Researcher: The target is endoribonuclease YbeY from Sphingomonadaceae: MIDVAVTIDPCWEGEGDWQTSLTKAVEATLDASPFRFWLTLPATAEVAIQLTDDREVQLLNATWRGKDRPTNVLSFPQLEREEVMNGAPMPLVETLFGDIVLAWETCAREASEKSVSIRAHAIHLVVHGTLHLLGYDHQTEQDAEAMEGLEKQVMESLGFADPYTLEGAN

The starting nanobody, numbered sequentially along its chain, is: EVQLVESGGGQVETGGSLRLSCQASGSTGGLKAAAWFRQRPGKEREFVATIEVGNGLLTYGSSVKGRFTISRDNAKSTVYLQMNSLKPEDTAVYYCYADFGDELSWGQGTQVTVSS

Here is the predicted structure of the unmutated complex.
Amino acid sequence: MIDVAVTIDPCWEGEGDWQTSLTKAVEATLDASPFRFWLTLPATAEVAIQLTDDREVQLLNATWRGKDRPTNVLSFPQLEREEVMNGAPMPLVETLFGDIVLAWETCAREASEKSVSIRAHAIHLVVHGTLHLLGYDHQTEQDAEAMEGLEKQVMESLGFADPYTLEGAN
Amino acid sequence: EVQLVESGGGQVETGGSLRLSCQASGSTGGLKAAAWFRQRPGKEREFVATIEVGNGLLTYGSSVKGRFTISRDNAKSTVYLQMNSLKPEDTAVYYCYADFGDELSWGQGTQVTVSS
Repeated sequence: MIDVAVTIDPCWEGEGDWQTSLTKAVEATLDASPFRFWLTLPATAEVAIQLTDDREVQLLNATWRGKDRPTNVLSFPQLEREEVMNGAPMPLVETLFGDIVLAWETCAREASEKSVSIRAHAIHLVVHGTLHLLGYDHQTEQDAEAMEGLEKQVMESLGFADPYTLEGAN
Repeated sequence: EVQLVESGGGQVETGGSLRLSCQASGSTGGLKAAAWFRQRPGKEREFVATIEVGNGLLTYGSSVKGRFTISRDNAKSTVYLQMNSLKPEDTAVYYCYADFGDELSWGQGTQVTVSS
């Protein structure tokens, strides 16, 4: 089972129900991956999502990544991919996959630039961040294609357009 | 209902090789992913290798990387684990796992014994 803990700063509250939407996004991401078995295990794994602002994200980026600037999303995996795959149930012990943190101002600007809703954009970034928590990366072109292919599949299953179509058109 | 049947286990000397097969039977959807796990004596089940079908991504456990190779033959509905340079610590029951979308399936396991 997956427990998605969402913390919502006031700047995000005008956009409707985030807890349900982001829980579905995390579950759909696992469902599309070889880690799908986590959805049916009696043991619980947790994903923590923080919907916050550029200032908080900039502070975290400076503290943990050495980059003193905001970004749209930060992901903090607590497990290596092998550890996620080992998924052996640990009864009575919750497993933390990690944290995903989104910045309102950067996300809102990007959604406007891409002509998509902030909700669609935020859901895509949570799917992207969840894949990072599962040990996906995009350091090589092959790894980037694999990760983006999963993101497209998940977004389509949630009823959203391909998040990379406009970027590929250029 | 899908059933997975492992084969190819047995006894082999250190430095030897074995090839495990996992064949799906029954009515199957398209394979989305497959994996091998093992349970060494006195230890919990651990990940060995996985293949993601749609993107071709292969992932290996750190203890087997460079020695083991996962592959599949879609026409035969079979997933393989080629195990080379076998060590006594590779002695385990090996299980296959397959995800067919609407159904997740585990095999019964096959014993691999590596003698020194």

Modeller: All structures and outcomes here are computed, and none is measured.

Researcher: True or false: K32R/D102K weakens the nanobody's predicted binding.

Modeller: False, it is predicted to bind more strongly. The starting design has no dependable placement on the target. Now R32, in CDR1, hydrogen bonds to the backbone of target D31 and rests against target A32, despite the like charge of target R36 nearby. K102, in CDR3, only grazes R36. The mutations arrive together, so neither takes sole credit. This candidate becomes the reference, the design to beat.

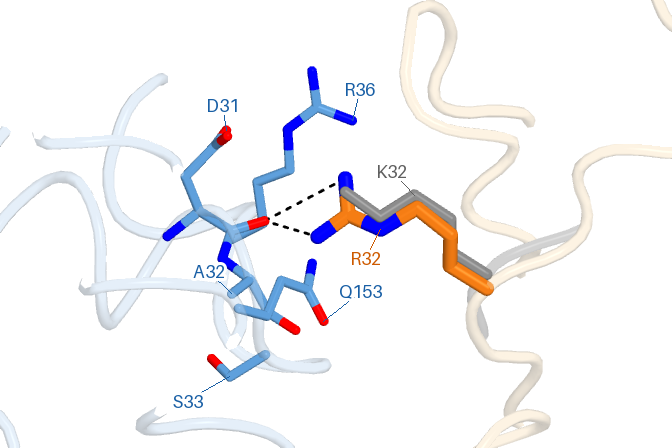
K32R near target D31, A32, S33, R36 and Q153, with the old side chain gray, the new one orange and target residues blue. These views use one predicted model apiece and draw its polar contacts as dashes; the description keeps to bonds found in a majority of the models.

Researcher: Could K102G weaken the modelled interaction?

Modeller: Yes, it likely does. Lysine just brushes target R36, yet with glycine the model cannot settle on a complex. So faint a contact does not explain the loss. The reference keeps K102.

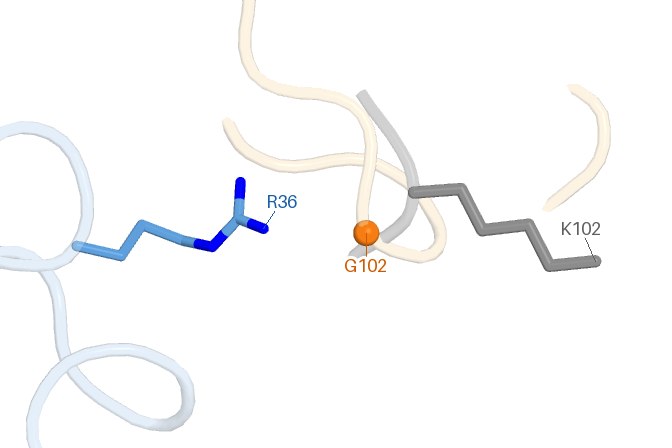
K102G beside target R36.

Researcher: Does G56N, in CDR2, improve predicted affinity?

Modeller: No, predicted affinity drops. Glycine and asparagine both merely skim target Q142, so the contacts offer no reason. G56 stays.

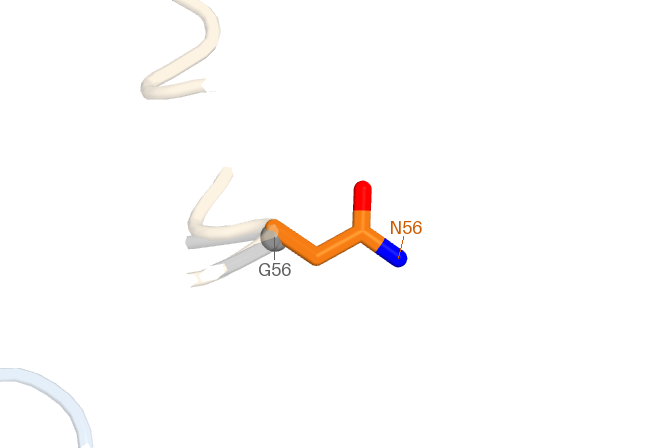
G56N, with no target residue close enough to draw.

Researcher: True or false: L57I makes for a weaker binder in the model.

Modeller: True, it is predicted to be weaker. In CDR2, leucine lies against target Y136, whereas isoleucine meets target A146 instead, and binder E44 picks up target P89. Isoleucine branches closer to the backbone, which may make it a poorer fit for the tyrosine ring. L57 stays.

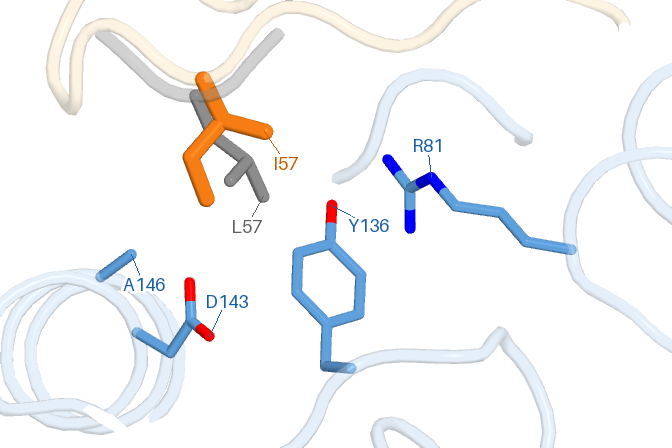
L57I among target R81, Y136, D143 and A146.

Researcher: Could N55G loosen the predicted complex?

Modeller: Yes, it likely weakens it greatly. This CDR2 asparagine sits against A146 on a target helix, and with glycine no reliable placement remains. Removing the side chain probably takes away support and makes the loop more flexible. We keep N55.

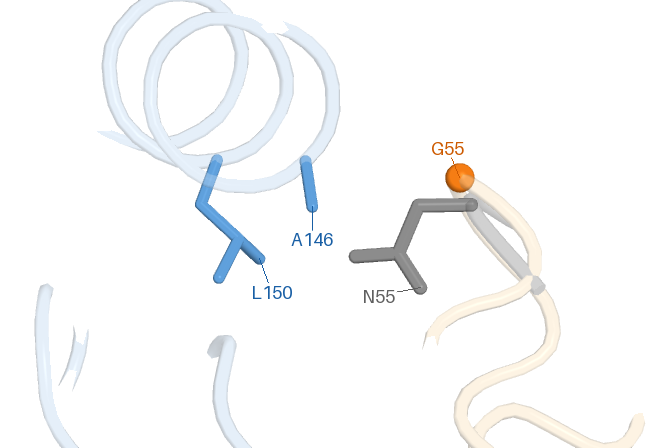
N55G near target A146 and L150.

Researcher: Tell me whether R32G raises the expected affinity.

Modeller: No, expected affinity falls sharply, and the docking becomes uncertain. Glycine cannot reproduce the side chain's reach toward target D31 and A32. Those contacts apparently outweigh any repulsion from target R36, so R32 remains.

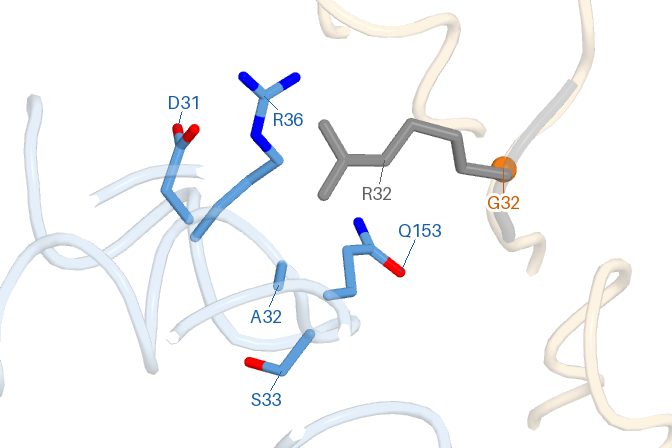
R32G near target D31, A32, S33, R36 and Q153.

Researcher: True or false: A33G/L57F reduces computed binding.

Modeller: True, computed binding is far weaker, with no well-defined complex. In the reference, CDR1's A33 touches target P34 and L57 touches target Y136. Glycine removes a methyl group at one site while phenylalanine adds bulk at the other. Either could be responsible, and neither is kept.

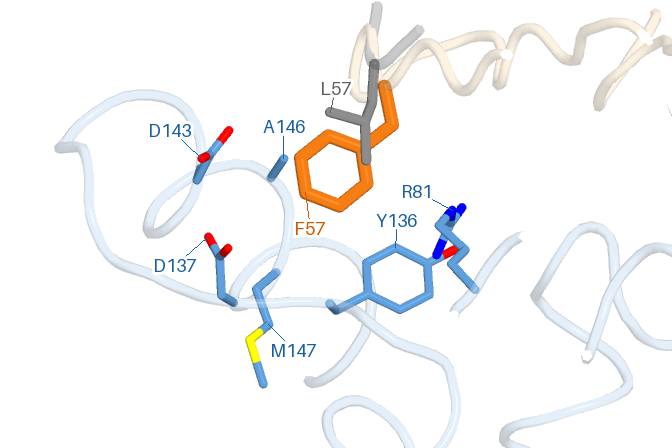
L57F among target R81, Y136, D137, D143, A146 and M147.

Researcher: Could N55P/L57V weaken the modelled interaction?

Modeller: Yes, probably by a lot. The old residues meet target A146 and Y136, while the candidate has no trustworthy placement. Proline restricts the backbone and valine is shorter than leucine, so either might disturb CDR2's fit. The reference stands.

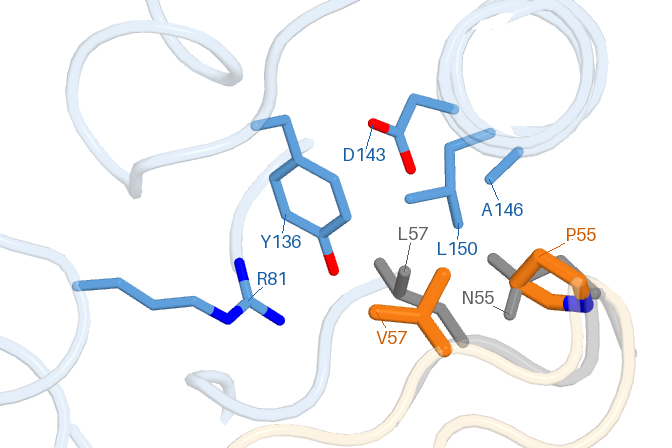
N55P/L57V near target R81, Y136, D143, A146 and L150.

Researcher: Does Y97S, in CDR3, improve predicted affinity?

Modeller: No, predicted affinity plunges, and the binding position is left unresolved. Tyrosine only lightly touches target P34 and F37, which hardly accounts for so large a loss. Its ring may also support the binder's own loops, as little serine could not. Y97 stays.

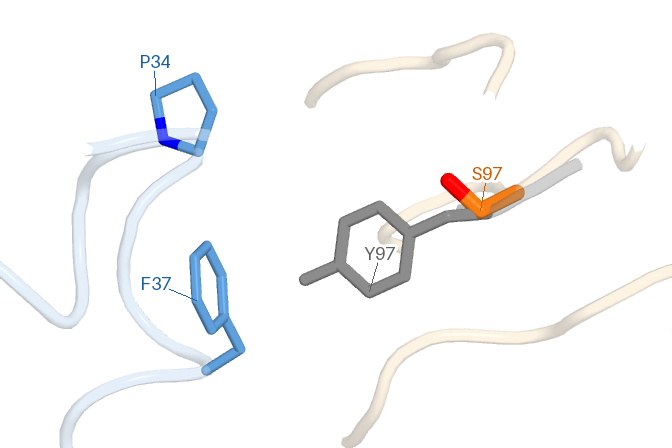
Y97S beside target P34 and F37.

Researcher: True or false: D99T makes the nanobody a weaker predicted binder.

Modeller: True, it is expected to be much weaker. This CDR3 aspartate forms a salt bridge with target R36. Neutral threonine cannot, and no clear complex emerges, suggesting that the charge pair anchors the loop. We keep D99.

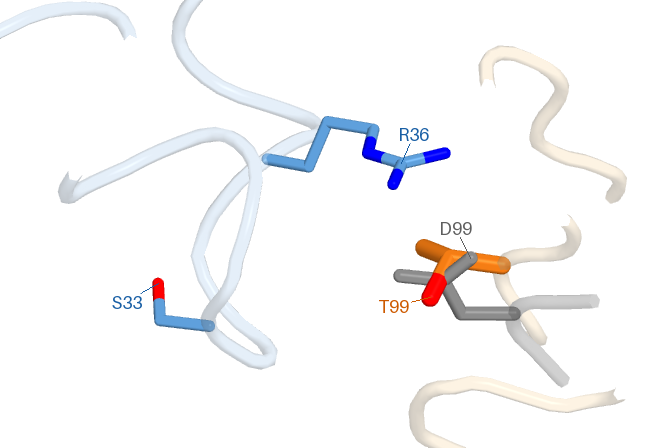
D99T near target S33 and R36.

Researcher: Could A34V, in CDR1, weaken predicted binding?

Modeller: Yes, it likely does. Binder A34 has no consistent contact with the target, yet valine leaves the placement in doubt. The contacts are silent on why, though crowding within the nanobody is possible. Alanine stays.

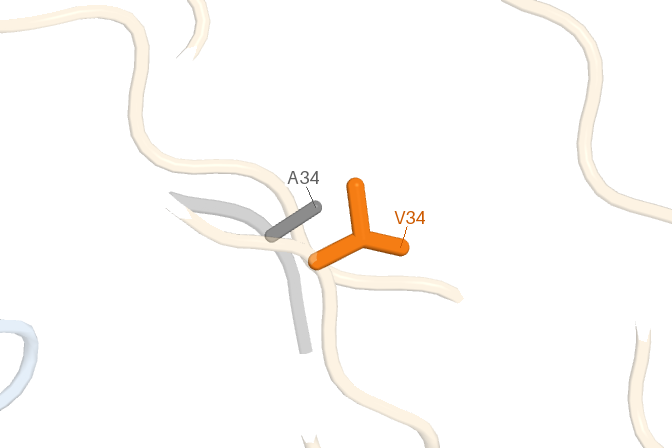
A34V, with no target residue close enough to draw.

Researcher: Tell me whether T59I improves the modelled affinity.

Modeller: No, modelled affinity drops steeply. This CDR2 threonine leans on target R81 and hydrogen bonds to it, while isoleucine yields no convincing complex. A larger, wholly nonpolar side chain may suit that charged neighbour poorly. T59 remains.

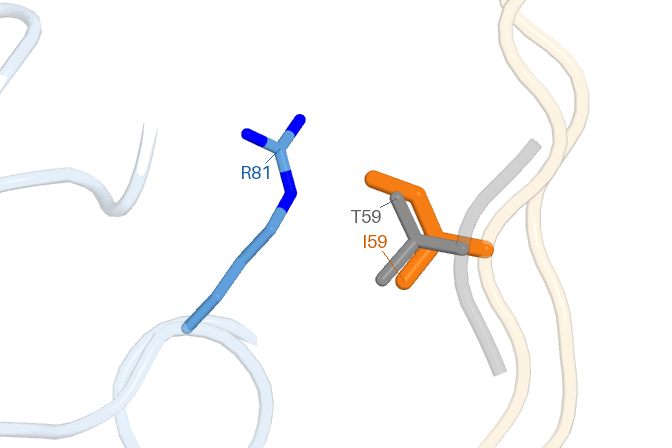
T59I beside target R81.

Researcher: True or false: A33F weakens computed binding.

Modeller: False, computed binding becomes far stronger. Alanine reaches only target P34, but phenylalanine spreads across target A32, S33, P34 and R36, plausibly covering surface that was left bare.

The surroundings shift too. Binder R32 gains a salt bridge with target D31, binder T50 settles against P34, and binder Y97 hydrogen bonds to P34's backbone. Binder F47 loses its packing against target N86, and T59 loses its hydrogen bond to R81, so that bond appears dispensable here. This is the new reference.

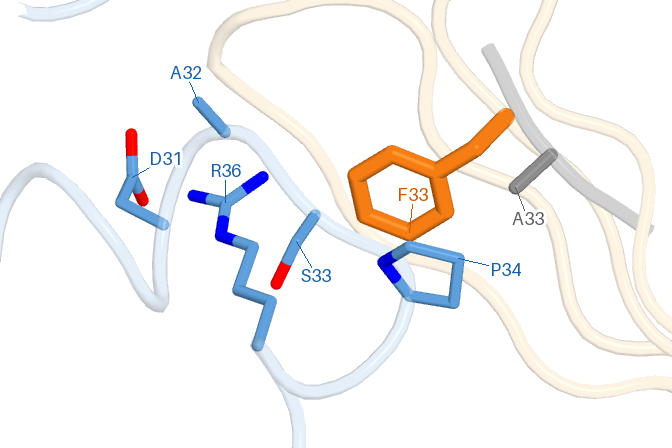
A33F beside target D31, A32, S33, P34 and R36.

Researcher: Could N55F/E103D weaken the predicted interaction?

Modeller: Yes, it likely does. Phenylalanine lies along target E145, A146 and G149, but gives up the hydrogen bond that N55 now makes to A146's backbone. In CDR3, E103 grazes target R36, while the shorter aspartate makes no lasting contact. The R32 salt bridge also goes, as does the packing of T59 on R81 and D99 on R36. The blame cannot be divided between the mutations, and both are dropped.

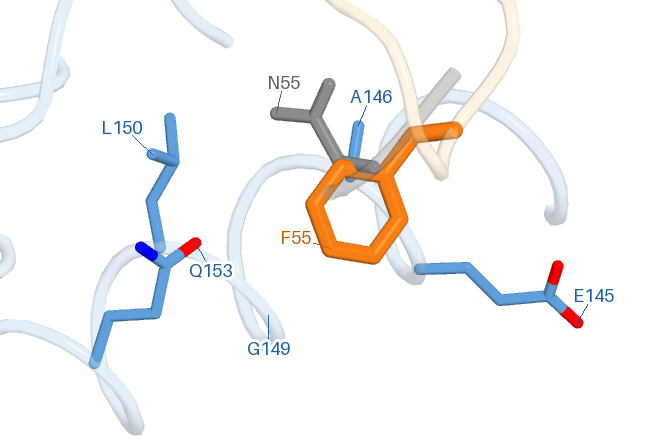
N55F near target E145, A146, G149, L150 and Q153.

Researcher: With F33 in place, does K102G improve predicted affinity?

Modeller: Yes, predicted affinity improves. Lysine skims target R36, whereas glycine hydrogen bonds to it through the backbone. Binder G101 gives up its own backbone bond to R36, and D99 loses its packing there but keeps the salt bridge.

The same mutation was predicted to hurt before, so context matters. Perhaps glycine's flexibility and lack of charge pay off only once F33 steadies the complex. G102 joins the reference.

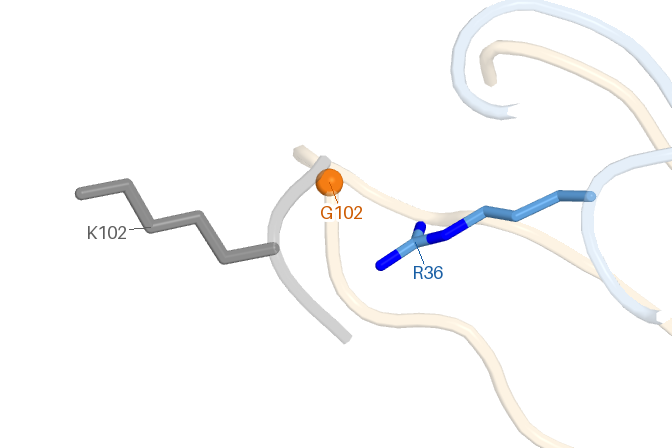
K102G next to target R36.

Researcher: True or false: Y97K makes the modelled binding weaker.

Modeller: True, it is predicted to be far weaker. Tyrosine now nestles against target P34 and F37 and hydrogen bonds to their backbones, while lysine scarcely reaches F37. Binder T50 also loses P34 and binder L104 loses R36, although T59 regains its hydrogen bond to R81. With serine also faring badly, the position seems to need tyrosine's ring, perhaps with its hydroxyl. Y97 stays.

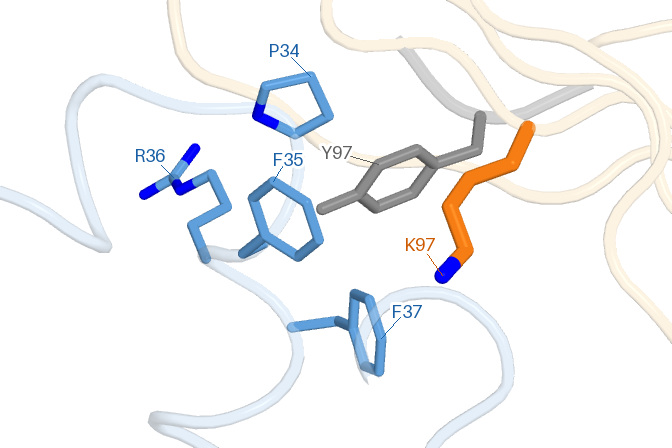
Y97K near target P34, F35, R36 and F37.

Researcher: Which design comes out best overall?

Modeller: The one carrying K32R/A33F/D102G relative to the start. It is predicted to bind far better, with a well-defined interface: EVQLVESGGGQVETGGSLRLSCQASGSTGGLRFAAWFRQRPGKEREFVATIEVGNGLLTYGSSVKGRFTISRDNAKSTVYLQMNSLKPEDTAVYYCYADFGGELSWGQGTQVTVSS

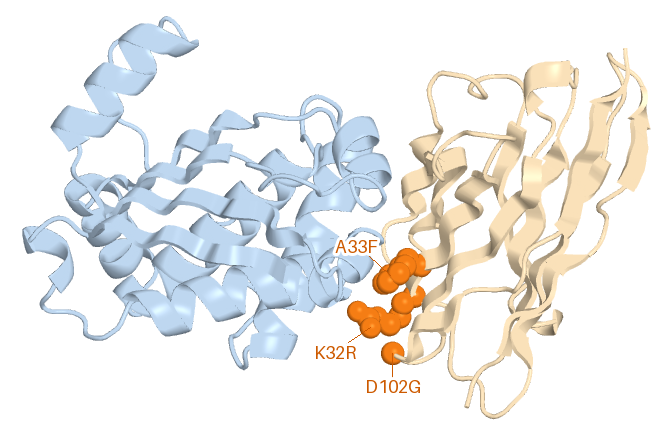
The final complex, with the target pale blue, the binder pale orange and side chains that differ from the start as orange spheres.

Researcher: What does this target want from a binder?

Modeller: The predictions favor covering the target's D31 to F37 stretch. That means arginine at binder position 32 to reach D31, phenylalanine at 33 and tyrosine at 97 around P34, and a negative charge at 99 for R36. Binder L104 also rests on R36, and glycine at 102 is favored once F33 is present.

In CDR2, they favor asparagine at 55 against target A146, leucine at 57 against Y136, and small, polar threonine at 59 beside R81. Other modelled contacts are untested by mutation: binder E52 pairs with target R81 and hydrogen bonds to Y136, binder F37, F47 and T50 gather around target M85, and binder S62 hydrogen bonds to target E82.

The predictions argue against stripping the side chain at binder position 32 or 55, replacing the ring at 97, neutralizing 99, or putting isoleucine at 57 or 59. They also disfavor enlarging binder A34 or G56, even though these have little or no contact with the target.